# Side-chain recognition between a minibinder and a Sphingomonas heme oxygenase

The target is a heme oxygenase from Sphingomonas, possibly one domain of it: MAAPARPISRSQRLMQATRSAHDGLDNRIISAEPFQDRDHYVRLLEMQYRFHRAIEGLYSRSLPLPATLDLPARRRLDRVRQDLEDLGRSPPENKGARPLHIARVDAATAIGWLWVAEGSTLGAASLLKRAAALGLDETFGARHLAGHPDGRAKSWKSFTAAVDALDLDQVGDALMLNGARDAFLYVRKLADDSFA

The starting design is a minibinder of 81 residues: MTKKDLERFKRIKKKLEDLVEKFKDKDQLLYDLSDYLLYQLTRRFNIIKAKGGPNMHMEFKDLFDQTEDLIDEIKELDKEQ

The binder meets the site mainly through its second and third helices. Helix 2 runs along target Met15, Arg19, Asp23 and Asp26, while helix 3 faces target Ser126, Lys129 and Arg130. Both reach the target segment that carries Ala153 and Lys157.

All structures and binding effects described here are computed, not measured. Each step tests one substitution in the binder against the baseline, the best design up to that point.

## The middle of helix 2

Step 1 puts isoleucine in place of Tyr39, which lies against target Arg19 and Asp23 and hydrogen-bonds to the aspartate. Predicted affinity falls sharply. Isoleucine only grazes Arg19, and binder Gln40, Arg43 and Arg44 each lose a polar contact. Salt bridges gained on helix 3 do not compensate. The shorter side chain probably lacks both the reach of the ring and its hydroxyl.

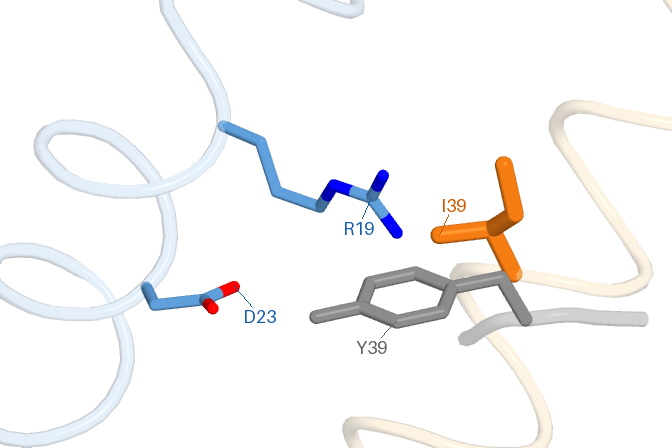
Isoleucine (orange) in place of Tyr39 (gray), with target Arg19 and Asp23 (blue). Each close-up shows one of several predicted models, with close polar atoms joined by dashes; the text goes by what most predictions agree on, which may be fewer bonds.

## Helix 3 along target Ala153 and Ser126

Step 2 tries asparagine in place of Ile74, which makes only marginal contact with target Ala153. The substitution is predicted to be strongly deleterious. The variant has no reliable pose, so contacts cannot explain the loss; isoleucine may support the binder's own packing.

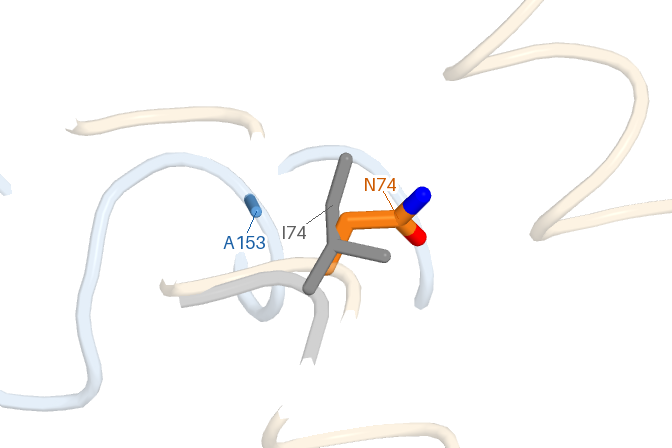
Asparagine in place of Ile74, with target Ala153.

Binder Leu77 rests on target Ala153 and Lys154. With asparagine in its place in step 3, predicted binding weakens greatly. The amide forms a hydrogen bond to target Lys157, apparently a poor exchange for nonpolar packing, since water can supply similar bonds to both partners.

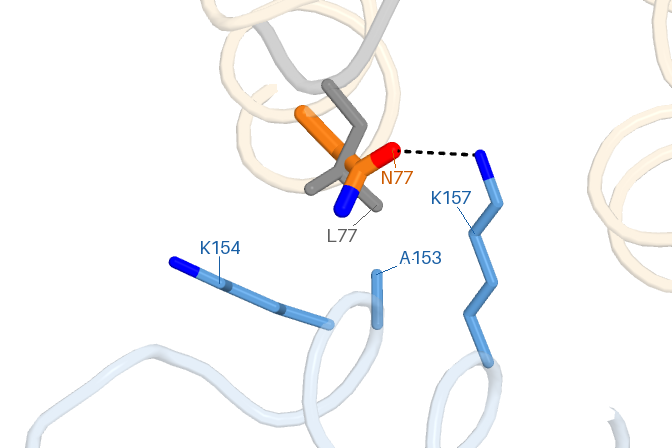
Asparagine in place of Leu77, with target Ala153, Lys154 and Lys157.

Step 4 sets lysine in place of Gln66, which lies against target Ser126. Predicted affinity drops steeply, and the binder's placement becomes uncertain. One possible cause is the arrival of a positive charge near target Lys129.

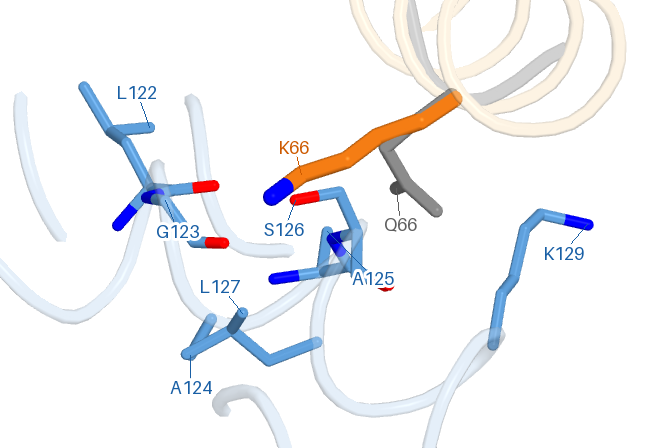
Lysine in place of Gln66, overlaid on the baseline pose, with target Leu122, Ser126 and Lys129.

In step 5, glycine stands in place of Glu73, which touches target Gly151 and Ala153 and hydrogen-bonds to the backbone of target Arg152 and Ala153. This is predicted to weaken binding severely. Only a faint contact with Ala153 remains. The carboxylate probably caps exposed backbone amides at the start of a target helix, and glycine may also loosen the binder's helix.

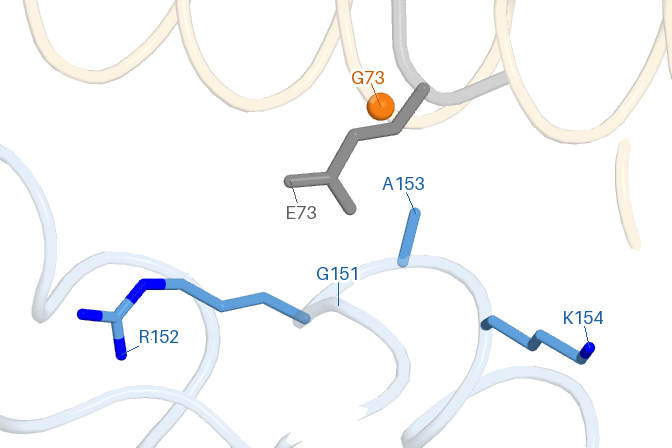
Glycine in place of Glu73, with target Gly151, Arg152, Ala153 and Lys154.

## The loop before helix 2

Step 6 introduces tryptophan in place of Asp27, the salt-bridge partner of target Lys157. The predicted effect is strongly deleterious, and no dependable pose emerges. An indole cannot keep the ion pair, and its bulk may suit the loop poorly.

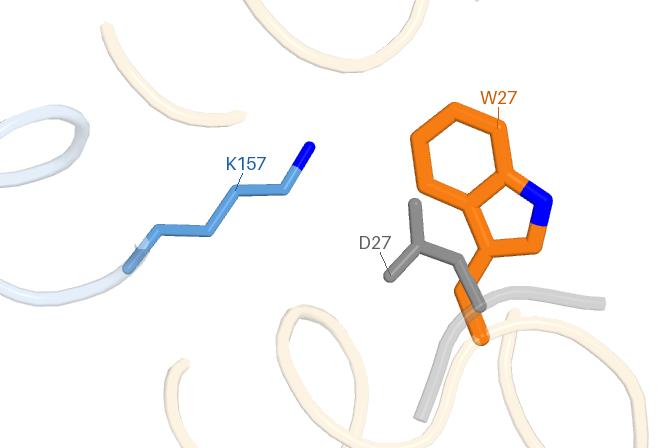
Tryptophan in place of Asp27, with target Lys157.

## Helix 3 and the target's basic side chains

Step 7, still based on the starting design, puts alanine in place of Asp62, which lies against target Arg130. Predicted affinity rises greatly, and this variant becomes the baseline. Alanine keeps the Arg130 contact, while binder Asp65 settles against target Lys129 and binder Leu70 against target Arg152. The aspartate has no salt bridge to the arginine in the model, so it may pay for shedding water with little return. Alanine also favors a helix more strongly.

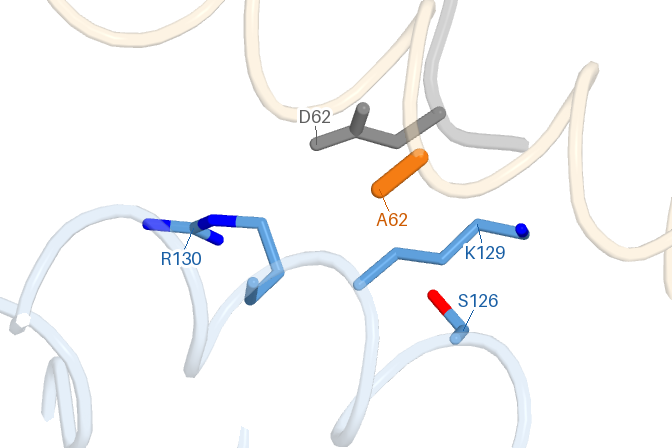
Alanine in place of Asp62, with target Ser126, Lys129 and Arg130.

Step 8 tests histidine in place of Leu70, now in contact with target Arg152. Binding is predicted to weaken greatly. The complex cannot be modelled with confidence, but a polar ring plausibly fits the arginine's hydrocarbon stem less well than leucine does.

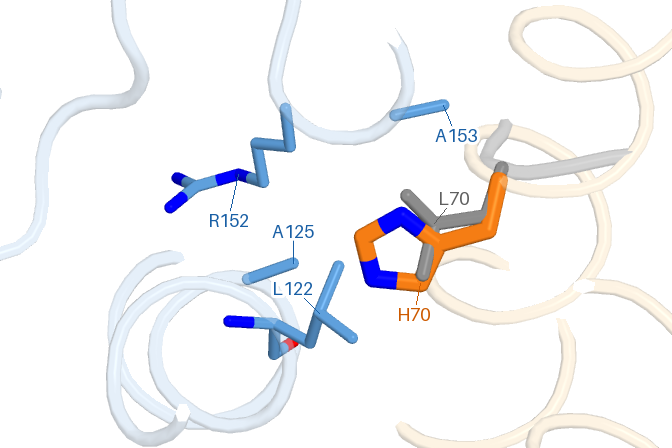
Histidine in place of Leu70, overlaid on the baseline pose, with target Leu122, Ala125, Arg152 and Ala153.

Binder Glu59 leans on target Arg130 and lies near the like charge of target Glu33. Serine in its place, in step 9, is predicted to be highly deleterious. Serine scarcely reaches Arg130, and a distant salt bridge between binder Asp25 and target Arg6 disappears. Glutamate's attraction to Arg130 seems to outweigh any repulsion from Glu33.

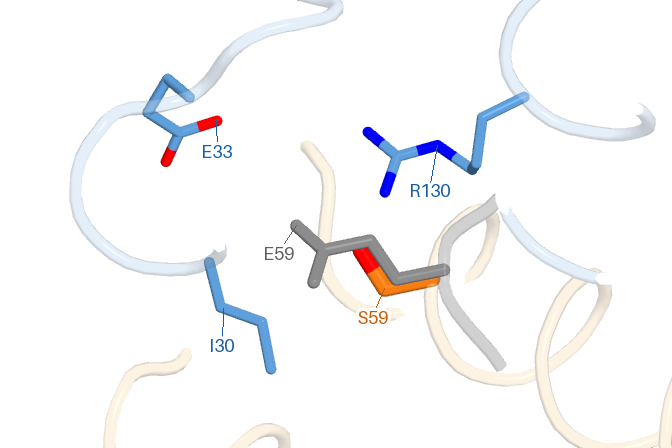
Serine in place of Glu59, with target Ile30, Glu33 and Arg130.

Step 10 offers the same target neighbors histidine in place of Glu59. Predicted affinity again falls far below the baseline, this time without a trustworthy pose. Together, the two substitutions suggest that the position needs negative charge as well as reach.

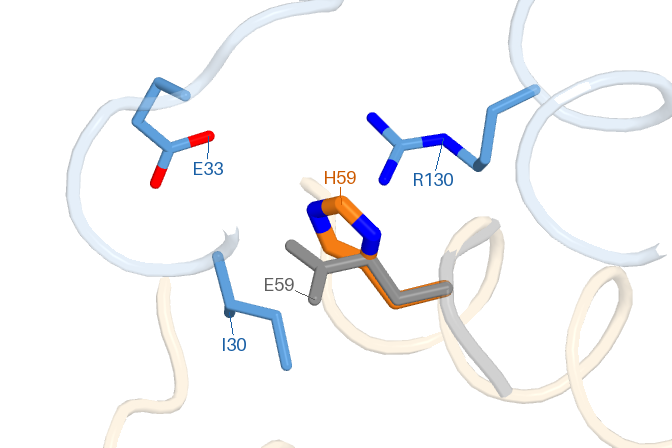
Histidine in place of Glu59, overlaid on the baseline pose, with target Ile30, Glu33 and Arg130.

Step 11 puts tyrosine in place of Ala62, which touches target Arg130. The substitution is predicted to be neutral, and alanine stays. The ring contacts both target Lys129 and Arg130, while binder Gln66 trades packing against target Ala125 and Lys129 for a hydrogen bond to the backbone of target Leu122. Since small and large uncharged residues fare alike, the gain in step 7 probably owes more to removing aspartate than to size.

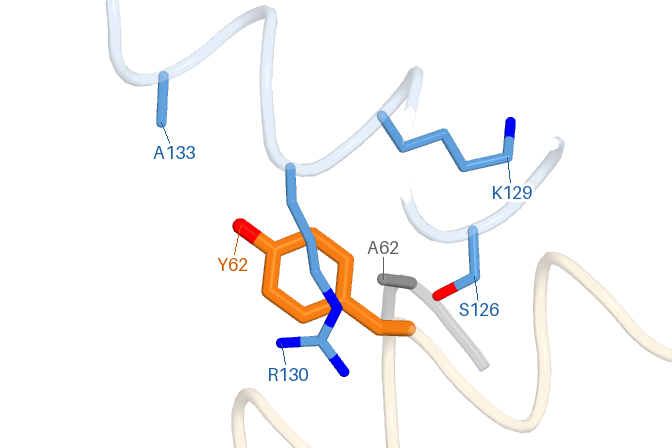
Tyrosine in place of Ala62, with target Ser126, Lys129, Arg130 and Ala133.

In step 12, asparagine takes the place of Asp65, which rests against target Lys129. Predicted affinity falls. The amide keeps the contact and has nearly the same shape, which points to lost charge attraction as the cause.

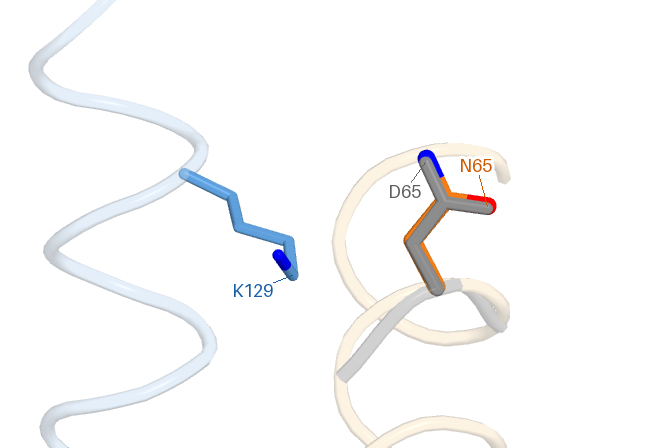
Asparagine in place of Asp65, with target Lys129.

## Helix 2 from target Leu122 to Asp26

Step 13 tries leucine in place of Tyr36, whose ring meets target Met15 and Leu122. Predicted binding is essentially unchanged, and the baseline keeps tyrosine. Leucine retains only the Met15 contact, suggesting that nonpolar cover of the methionine is enough here.

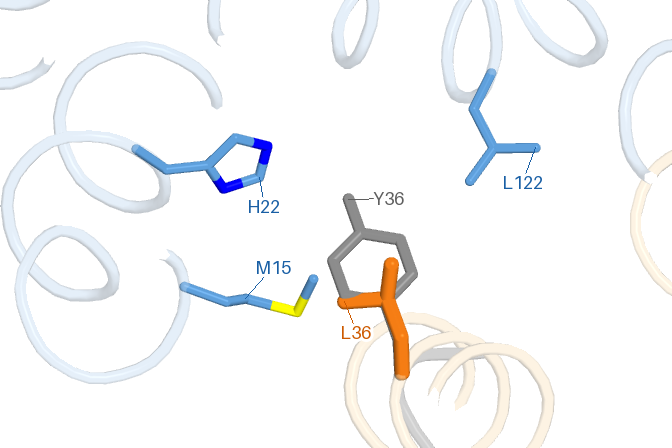
Leucine in place of Tyr36, with target Met15, His22 and Leu122.

Step 14 sets proline in place of Leu33, which nestles against target Leu122 and Ala153. A large fall in predicted affinity follows. Proline merely brushes target Trp156, and binder Asp27 loses its salt bridge to target Lys157, although other contacts form elsewhere. Lacking a backbone amide hydrogen, proline probably distorts the helix besides giving up leucine's packing.

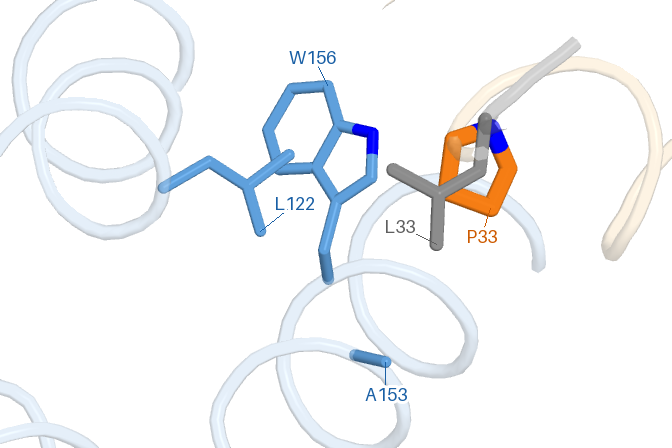
Proline in place of Leu33, with target Leu122, Ala153 and Trp156.

Step 15 puts serine in place of Arg43, which forms salt bridges with target Asp23 and Asp26 and a hydrogen bond to target Asn27. The substitution is predicted to be beneficial and joins Ala62 in the baseline. Serine hydrogen-bonds to Asp23, while binder Gln40 ceases to. Farther away, binder Gln28 and Asp32 gain contacts with target Ser9, and the Asp27 salt bridge is lost. The contacts do not clearly explain the gain; ordering and desolvating arginine may cost more than its ion pairs repay.

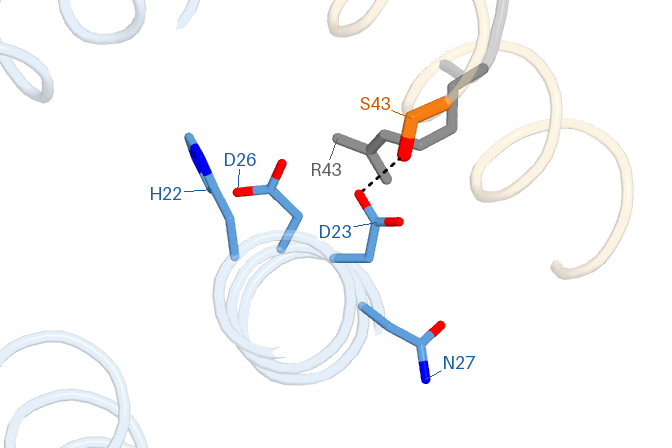
Serine in place of Arg43, with target His22, Asp23, Asp26 and Asn27.

## The beginning of helix 3

Step 16 tests lysine in place of Met58, which skims target Arg130 and Ala133. Predicted affinity holds about level, and methionine is retained. Lysine makes only slight contact with Arg130, so the position is probably too peripheral for this change to matter.

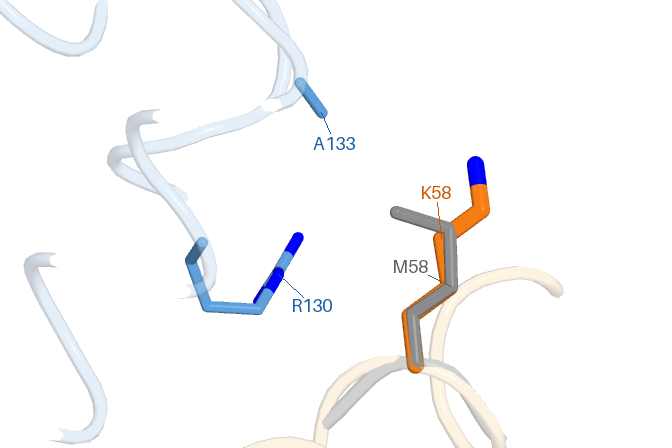
Lysine in place of Met58, with target Arg130 and Ala133.

## The interface as a whole

The best design of the series carries alanine in place of Asp62 and serine in place of Arg43: MTKKDLERFKRIKKKLEDLVEKFKDKDQLLYDLSDYLLYQLTSRFNIIKAKGGPNMHMEFKALFDQTEDLIDEIKELDKEQ

Its predicted binding is far stronger than that of the starting design, and its interface is modelled with confidence.

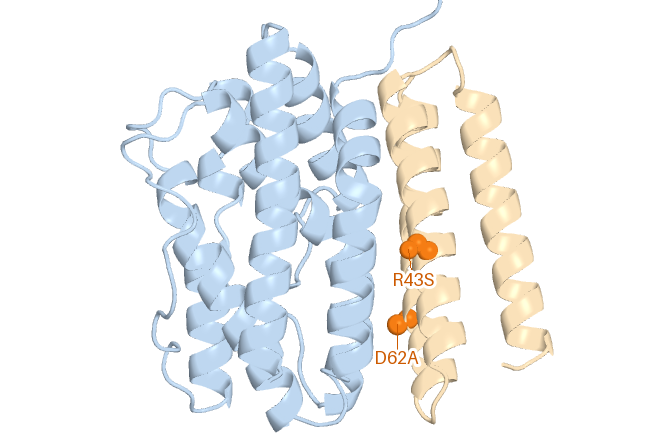
The whole final complex, with the target pale blue, the binder pale orange, and binder Ala62 and Ser43 as orange spheres.

The predictions favor a binder with nonpolar side chains around target Leu122 and Ala153: leucines at 33, 70 and 77, and isoleucine at 74. Either tyrosine or leucine serves at 36. Facing target Asp23, they favor tyrosine at 39 and serine over arginine at 43. Binder Glu73 suits the target backbone at Arg152 and Ala153, and binder Gln66 suits the surface around target Ser126.

Acidic residues are favored at binder positions 59 and 65, beside target Arg130 and Lys129, and aspartate over tryptophan at 27. Position 62, however, does better uncharged, whether small or large, so a nearby opposite charge is not a sufficient guide. The predictions argue against polar replacements at 70, 74 and 77, lysine at 66, and the helix-breaking residues proline at 33 and glycine at 73.